User: What is the target, and where does the antibody sit on it?

Expert: The target is an XRE-family helix-turn-helix domain of a DNA-binding transcriptional regulator from Coprobacillaceae. The antibody Fv is modelled on a lysine-rich patch of helices and connecting loops. All structures and binding outcomes here are computed, not measured.

User: These are the starting sequences.

Target: MYNNFNLRIGQYLKNARKKNGLTQEELGKMIGKSKAWYVDIERGKNNLYFSDAKSLCEALNIDINELAKYAGGNDFHPKK

Antibody: VH: QVQLQQSGPGLVKPSQTLSLTCAISGDSVSTGGAFWNWIRQSPSRGLEWLGRIFYSSRWLNDYALSVKSRITINPDTSKNQFSLQLNSVTPEDTAVYYCARRRFIGDTLSQIWGQGTLVTVSS VL: DIQMTQSPSSLSASVGDRVTITCRASQTVDIYLAWYQQKPGKAPKLLIYAATSLQSGVPSRFSGSGSGTDFTLTISSLQPEDFATYYCQQWDSGVTFGQGTKVEIK

Structure prediction before any mutation:
């Protein structure tokens, strides 16, 4: 299922993945998941279990707290 | 400065195992974000990727379908090396073999190749 | 497996010429395409990665374009040191190389 929280997680992960120079297949492999599974996460199609979020953040060297903050919408600045 | 130095025999008999080693200086084989590849090149088959290993909480590998049943790539963290073993070789495995590292440092790609090793498979 | 087909297989050119080499993938590889230069007896040298990104230390006369299935390497003004064989390589799903394009002096 798609929702704004999952879409925002997907956006954040996609940006981090590209900054790490990784393909979707490579990142999936790093955390023991298929390319198709990871593609669905980037598209916001499926909920991300906390254990998978932790694995992804470790593989991407990003802060899980910042991912959660972004997914909740706190990072979008209202005026400037 | 990162360098890759290859070693191993240049002549292998059919049905035996081809074994090569790539020694790493200036980097660690277990560095996160680094992919350690073996590639070969022959006049008849061109450039052909064989496989890679990389570390992400554990050692992971990917092998080309054409050699998947015969290939093993292993790290040796104590010697800071990685190796290629290709079982049951035939004359069609005659090629120059290269090891190579792909790594992003920030947004910049760093790619380093070994010097190449000609391996001839012949009686 | 993704097949990579280069065109032409070889070409002859003079110093100062504009040279264009194309690479076609059998299915989309997004932007995960690299271009390499190889001289006899040497390992391939990376020129372009991610379809268009110029590798550090590579002269600006080299450029890459394209995405998906059709890619082009351009040398805007060929120099004597550019006579070599050029390869494309995808890294979207596994790794595969094109068969190469030899650029020779006319």
């Amino acid at each position: 299922m798609y929702n704004n929280f999952n879409l925002r997680i997907g956006q954040y992960l996609k940006n981090a993945r590209k900054k790490n120079g990784l393909t979707q297949e490579e990142l999936g492999k790093m955390i023991g998941k298929s390319k198709a599974w990871y593609v669905d996460i980037e598209r916001g199609k499926n909920n991300l279990y906390f254990s998978d979020a932790k694995s992804l953040c470790e593989a991407l060297n990003i802060d899980i707290n910042e991912l959660a903050k972004y997914a909740g919408g706190n990072d979008f600045h209202p005026k400037k | 400065q990162v360098q890759l130095q290859q070693s191993g025999p240049g002549l292998v008999k059919p049905s035996q195992t081809l074994s090569l080693t790539c020694a790493i200086s200036g980097d660690s084989v277990s560095t996160g974000g680094a992919f350690w590849n073996w590639i070969r090149q022959s006049p008849s088959r061109g450039l052909e990727w064989l496989g890679r290993i990389f570390y992400s909480s554990r050692w992971l590998n990917d092998y080309a379908l054409s050699v998947k049943s015969r290939i093993t790539i292993n790290p040796d963290t104590s010697k800071n090396q990685f190796s290629l073993q290709l079982n049951s070789v035939t004359p069609e495995d005659t090629a120059v073999y290269y090891c190579a590292r792909r790594r992003f440092i920030g947004d910049t790609l760093s790619q380093i190749w070994g010097q190449g090793t000609l391996v001839t498979v012949s009686s | 497996d993704i097949q990579m087909t280069q065109s032409p297989s070889s070409l002859s050119a003079s110093v100062g010429d504009r040279v264009t080499i194309t690479c076609r993938a059998s299915q989309t590889v997004d932007i995960y395409l690299a271009w390499y230069q190889q001289k006899p007896g040497k390992a391939p040298k990376l020129l372009i990665y991610a379809a268009t990104s110029l590798q550090s230390g590579v002269p600006s006369r080299f450029s890459g374009s394209g995405s998906g299935t059709d890619f082009t390497l351009t040398i805007s003004s060929l120099q004597p040191e550019d006579f070599a064989t050029y390869y494309c390589q995808q890294w979207d799903s596994g790794v595969t190389f094109g068969q190469g394009t030899k650029v020779e002096i006319k």

Numbering is sequential along each chain. Antibody residues carry HC or LC for heavy or light chain, and unlabelled residues are the target's. What happens with HC p.Ser56Arg + LC p.Tyr32Phe?

Expert: HC Ser56 rests against the target's Met30, while LC Tyr32 hydrogen-bonds to Arg17 and leans on Thr23. The pair ranks far lower than the starting design, which remains the parent sequence. The prediction cannot place this variant reliably, so there are no new contacts to read, and this round cannot separate the two substitutions.

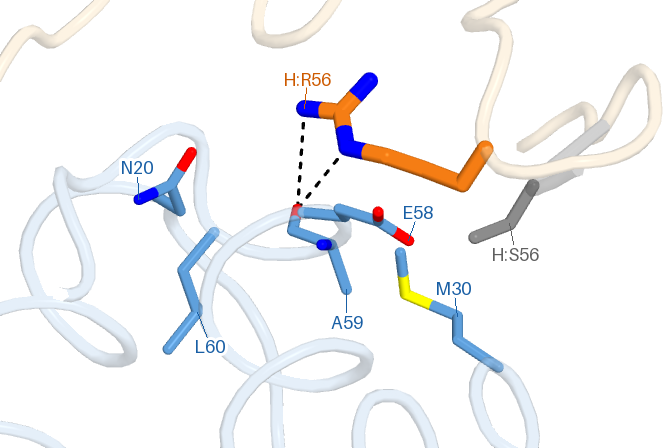
HC p.Ser56Arg, with the old side chain in gray, the new in orange, and target Asn20, Met30, Glu58, Ala59 and Leu60 in blue. Each close-up shows one of several predicted models, with close polar atoms joined by dashes; the text follows the consensus of the predictions, so the two can differ.

User: What about LC p.Asp92Gly?

Expert: LC Asp92, in CDR-L3, forms a salt bridge with Lys35. The substitution is computed to be strongly unfavorable, and no dependable binding arrangement emerges. Glycine offers the lysine no charged partner, which is a likely cause.

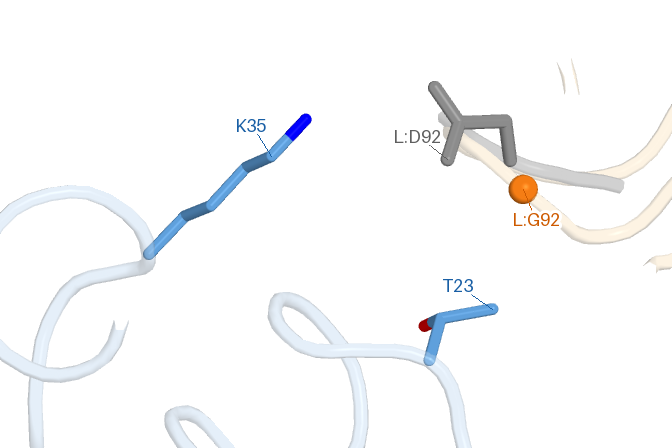
LC p.Asp92Gly beside target Thr23 and Lys35.

User: How does HC p.Asp107Gly fare?

Expert: HC Asp107 lies in CDR-H3 and has no lasting contact with the target. The variant ranks higher and becomes the parent sequence. Glycine makes no lasting contact either, so the contacts do not explain the gain. Removing a charge or freeing the loop's backbone may help.

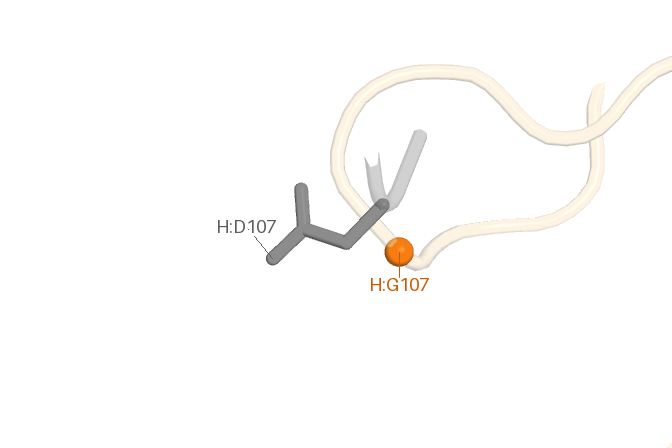
HC p.Asp107Gly, with no target residue near enough to draw.

User: And LC p.Asp92Gly on this parent sequence?

Expert: LC Asp92 still pairs with Lys35 beforehand. The variant comes out behind in the prediction and is dropped. Glycine only grazes Thr23, LC Trp91 leaves that residue, and LC Ser93 loses its hydrogen bond to Glu25, although HC Gly107 gains a backbone hydrogen bond with Lys19. The salt bridge probably helps position the neighboring CDR-L3 residues.

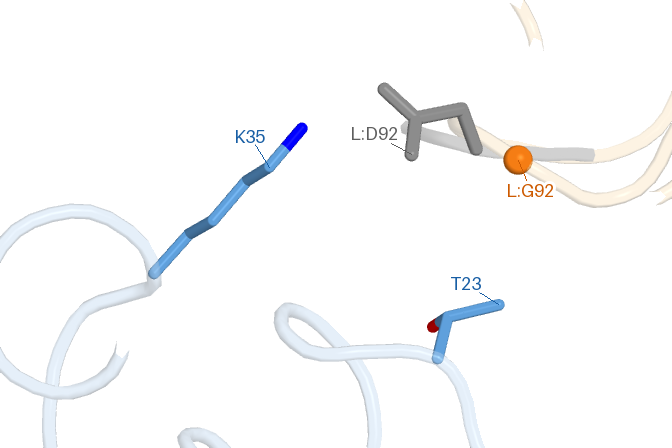
LC p.Asp92Gly with target Thr23 and Lys35.

User: What does HC p.Gly32Ala + LC p.Ile31Asp do?

Expert: Neither original residue, in CDR-H1 and CDR-L1 respectively, touches the target consistently. The modelled interface improves, and both substitutions are carried forward. HC Ala32 still makes no regular contact, while LC Asp31 just reaches Lys18. A polar side chain plausibly suits that lysine better than isoleucine does, but either substitution could be responsible.

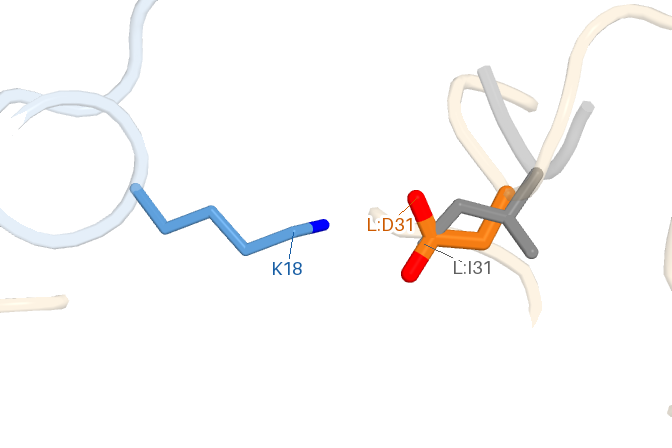
LC p.Ile31Asp near target Lys18.

User: What follows from HC p.Gly33Arg?

Expert: HC Gly33, in CDR-H1, has no persistent target contact. Arginine is computed to be favorable and joins the parent sequence. It lies against Asn20 and Leu22, and hydrogen-bonds to Asn20 and the backbone of Ala59. The gain probably comes from reach: the long stem covers surface that glycine cannot, and the tip donates hydrogen bonds.

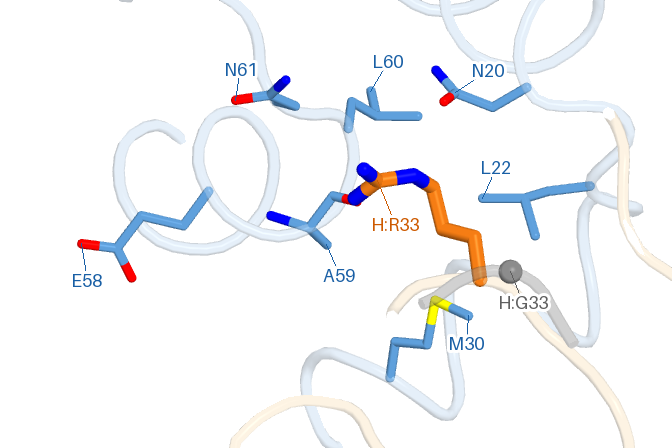
HC p.Gly33Arg among target residues including Asn20, Leu22 and Ala59.

User: How about LC p.Tyr32Arg?

Expert: LC Tyr32 now hydrogen-bonds to Arg17 and the Leu22 backbone, and sits against Leu22 and Thr23. The modelled interface deteriorates sharply, so tyrosine stays. Arginine keeps contact with Thr23 but brings positive charge near Arg17 and Lys18, and the salt bridge that LC Asp31 makes with Lys18 in the parent sequence disappears. Repulsion is a likely contributor.

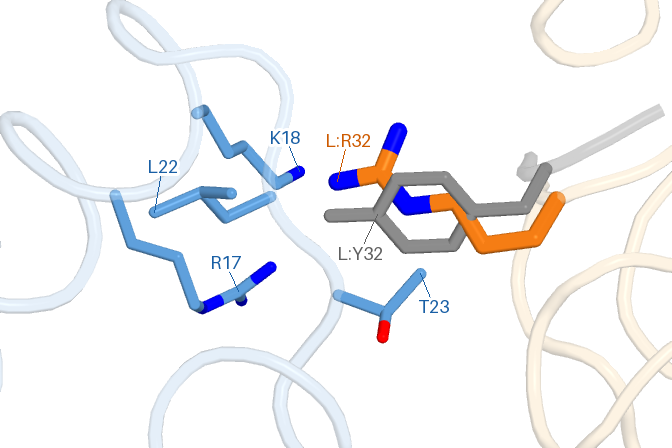
LC p.Tyr32Arg with target Arg17, Lys18, Leu22 and Thr23.

User: What is predicted for HC p.Ser56Gly + HC p.Arg102Gln?

Expert: HC Ser56 touches Met30, and HC Arg102, in CDR-H3, forms a salt bridge with Glu26 and a hydrogen bond to the Gly21 backbone. The pair comes out far behind and is not kept. Glycine merely brushes Met30, glutamine holds no regular contact, and the antibody shifts, bringing HC Asp62 near the similarly charged Glu26. Losing the arginine's anchorage is a plausible cause, though it is not isolated.

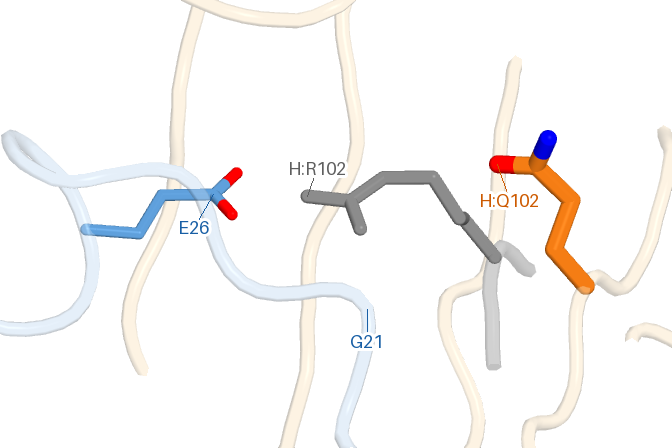
HC p.Arg102Gln with target Gly21 and Glu26.

User: And LC p.Tyr32Asp + LC p.Asp92Tyr?

Expert: This swaps the ring that meets Arg17, Leu22 and Thr23 with the acid that pairs with Lys35. It ranks far lower than the parent sequence. LC Asp32 forms a salt bridge with Lys18, and LC Asp30 gains one with Lys14, but LC Tyr92 only skims Gln24, Lys35 and Arg43, and LC Ser93 releases Glu25. New charge pairs apparently cannot make up for the contacts given up.

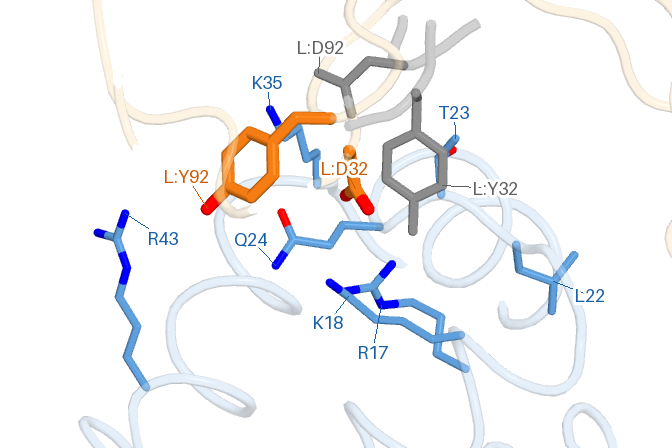
LC p.Tyr32Asp + LC p.Asp92Tyr amid target residues including Arg17, Lys18, Thr23 and Lys35.

User: What happens with HC p.Phe35Tyr?

Expert: HC Phe35, in CDR-H1, nestles against Leu22, Glu26 and Met30. Adding a hydroxyl is computed to be strongly unfavorable, so phenylalanine remains. Tyrosine retains only Glu26, and HC Arg33 also comes off Leu22. The greasy patch formed by Leu22 and Met30 probably has little room for an extra polar group.

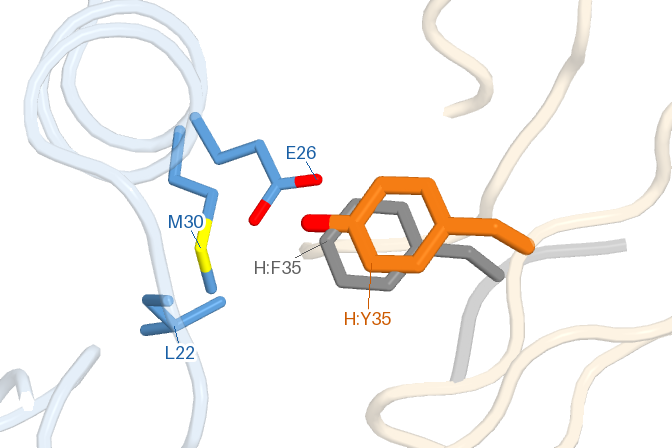
HC p.Phe35Tyr with target Leu22, Glu26 and Met30.

User: What about HC p.Gly107Asp, restoring the starting residue?

Expert: HC Gly107 lightly touches Lys19 in the parent sequence. The reversion ranks far lower, and glycine is retained. Aspartate finds no stable partner, HC Arg102 loses its hydrogen bond to Gly21, and HC Arg33 leaves Leu22. This suggests an indirect effect, perhaps through the shape of CDR-H3.

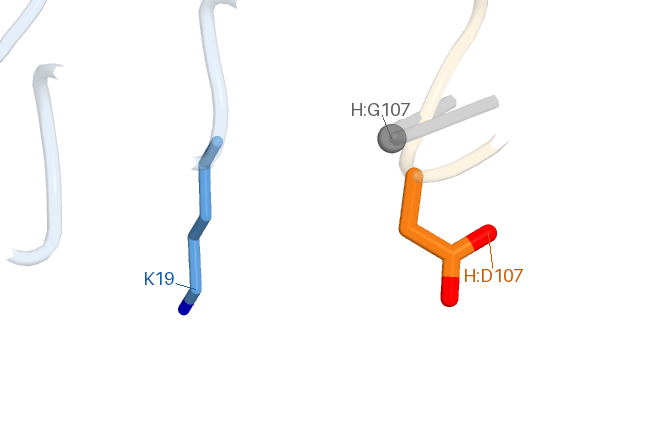
HC p.Gly107Asp near target Lys19.

User: How does LC p.Asp31Asn compare?

Expert: LC Asp31 has its salt bridge with Lys18. The variant ranks about level, and the parent sequence stands. Asparagine hydrogen-bonds to the same lysine, while LC Trp91 loses contact with Thr23. A neutral polar partner seems to be enough here.

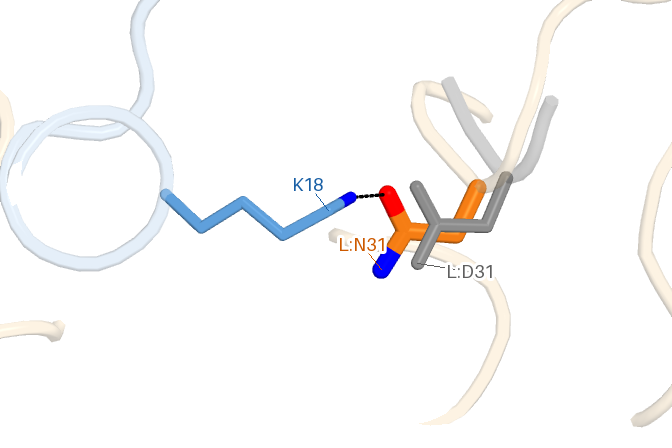
LC p.Asp31Asn beside target Lys18.

User: And HC p.Ser56Arg + HC p.Phe104Val?

Expert: HC Ser56 meets Met30, and HC Phe104, in CDR-H3, covers Asn20 and Gly21. The modelled interface deteriorates greatly, and neither substitution is kept. Arginine touches Met30 and hydrogen-bonds to the Asn20 backbone, while valine reaches only Gly21. The antibody moves, and HC Arg33 loses Asn20, Leu22 and Ala59. The two arginines may compete for space, though the missing ring could also matter.

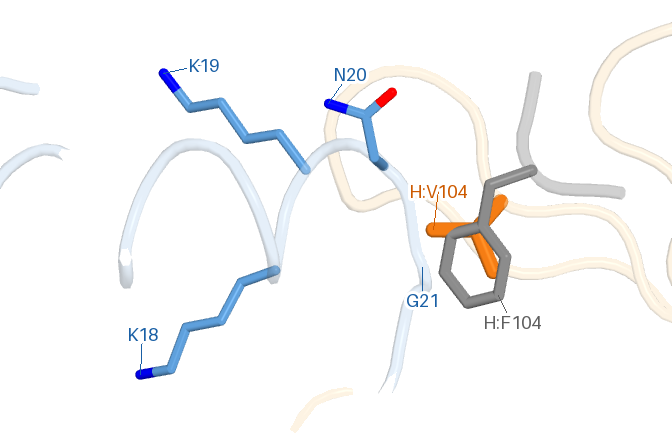
HC p.Phe104Val with target Lys18, Lys19, Asn20 and Gly21.

User: What does LC p.Tyr32Phe do alone?

Expert: It removes the hydroxyl from a residue that hydrogen-bonds to Arg17 and the Leu22 backbone. The prediction is essentially unchanged, and the parent sequence keeps tyrosine. Phenylalanine loses both bonds but still lies against Leu22 and Thr23, so the ring appears to matter most. This also points to HC p.Ser56Arg as the trouble in the first round, although the parent sequence there is different.

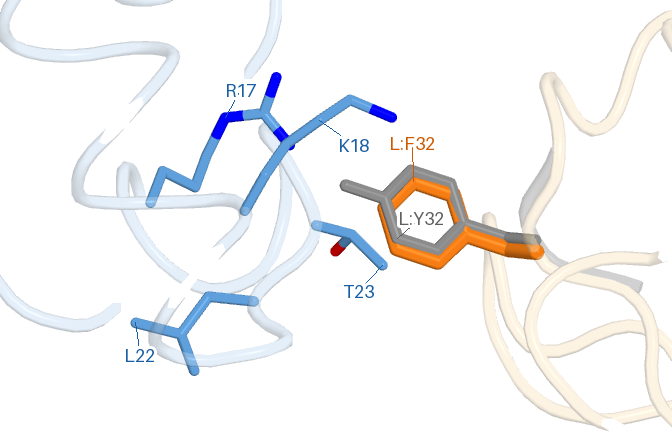
LC p.Tyr32Phe with target Arg17, Lys18, Leu22 and Thr23.

User: What about LC p.Tyr32Ser + LC p.Trp91Tyr?

Expert: LC Tyr32 engages Arg17, Leu22 and Thr23, and LC Trp91, in CDR-L3, covers Gly21 and Thr23. The pair comes out behind in the prediction and is set aside. Serine scarcely reaches Thr23, LC Tyr91 keeps only Thr23, and LC Ser93 loses Glu25. Both side chains shrink, which probably leaves this target loop less well covered, but their shares are unknown.

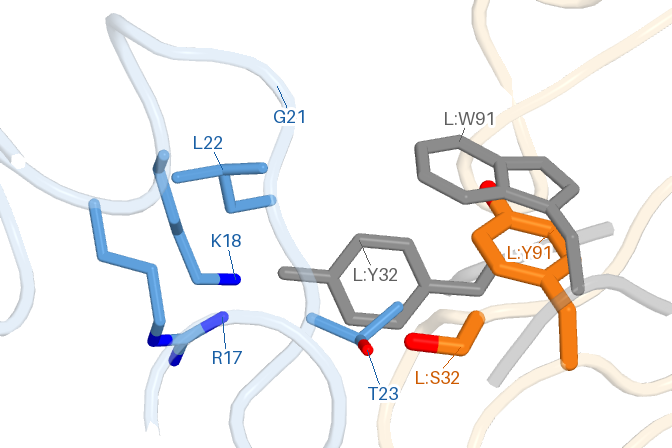
LC p.Tyr32Ser + LC p.Trp91Tyr with target Arg17, Lys18, Gly21, Leu22 and Thr23.

User: How does HC p.Asn61Asp + HC p.Arg102Lys fare?

Expert: HC Asn61, in CDR-H2, hydrogen-bonds to Lys29 through its own backbone, and HC Arg102 holds Gly21 and Glu26. The variant ranks far lower than the parent sequence. Aspartate preserves the backbone bond, but lysine settles on no partner, and HC Arg33 loses Asn20 and Leu22. Positive charge alone may not replace arginine's broad, forked tip, although the added acid could contribute.

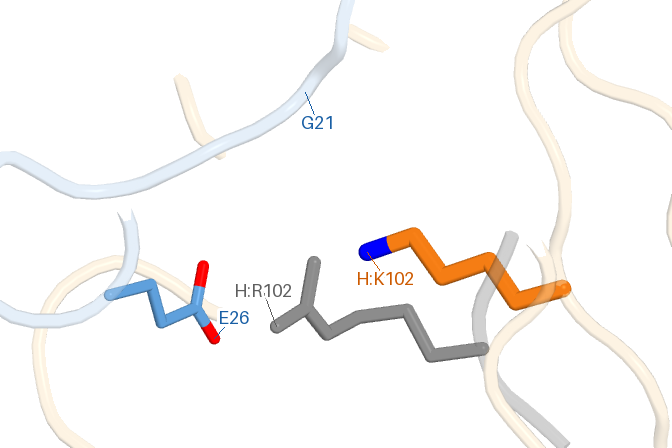
HC p.Arg102Lys with target Gly21 and Glu26.

User: And HC p.Arg58Tyr + LC p.Tyr32Gly?

Expert: HC Arg58, in CDR-H2, hydrogen-bonds to the backbones of Lys29 and Met30, while LC Tyr32 contacts Arg17, Leu22 and Thr23. The combination is computed to be strongly unfavorable and is discarded. Neither replacement maintains contact, and LC Ser93 loses Glu25. Removing attachments on both chains probably explains the drop, with neither singled out.

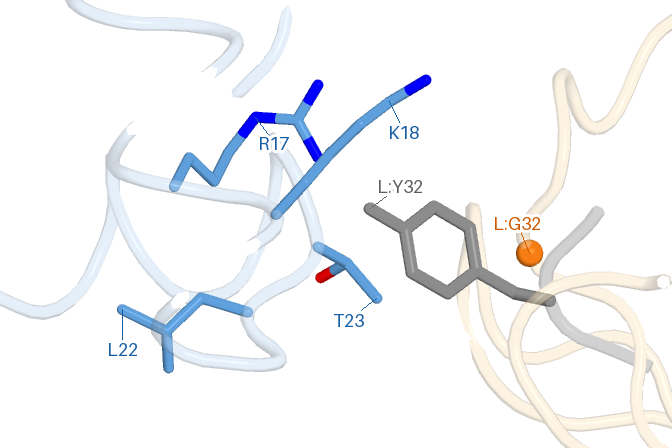
LC p.Tyr32Gly with target Arg17, Lys18, Leu22 and Thr23.

User: Which design ranks highest overall?

Expert: It carries HC p.Gly32Ala + HC p.Gly33Arg + HC p.Asp107Gly + LC p.Ile31Asp. It ranks far higher than the start, and its interface is predicted with confidence.

Sequence: VH: QVQLQQSGPGLVKPSQTLSLTCAISGDSVSTARAFWNWIRQSPSRGLEWLGRIFYSSRWLNDYALSVKSRITINPDTSKNQFSLQLNSVTPEDTAVYYCARRRFIGGTLSQIWGQGTLVTVSS VL: DIQMTQSPSSLSASVGDRVTITCRASQTVDDYLAWYQQKPGKAPKLLIYAATSLQSGVPSRFSGSGSGTDFTLTISSLQPEDFATYYCQQWDSGVTFGQGTKVEIK

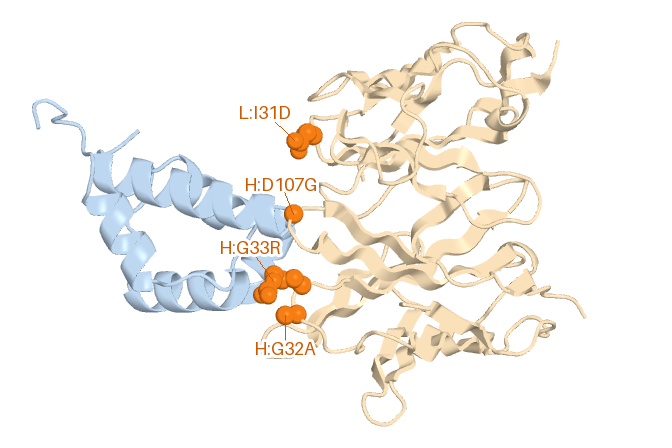
The whole final complex, with the target in pale blue, the antibody in pale orange, and side chains that differ from the start as orange spheres.

User: What does this target want from a binder?

Expert: The predictions favor close coverage of the target loop around Gly21 to Thr23, flanked by polar partners. The clearest preferences are arginine at HC 33 reaching Asn20 and Ala59, phenylalanine at HC 35 against Leu22 and Met30, an aromatic ring at LC 32, and aspartate at LC 92 for Lys35. Glycine is preferred to aspartate at HC 107, probably indirectly, and LC 31 accepts aspartate or asparagine opposite Lys18.

Paired substitutions suggest, less firmly, keeping HC Arg102 for Glu26, HC Arg58 for the target backbone, the small HC Ser56, and the rings of HC Phe104 and LC Trp91. Salt bridges from HC Arg52 to Glu26 and from HC Asp62 to Lys29 are also modelled, but no round tests them.

The predictions disfavor arginine at LC 32 beside Arg17 and Lys18, a hydroxyl on HC Phe35, loss of the acid facing Lys35, and probably a bulky, positive side chain at HC 56.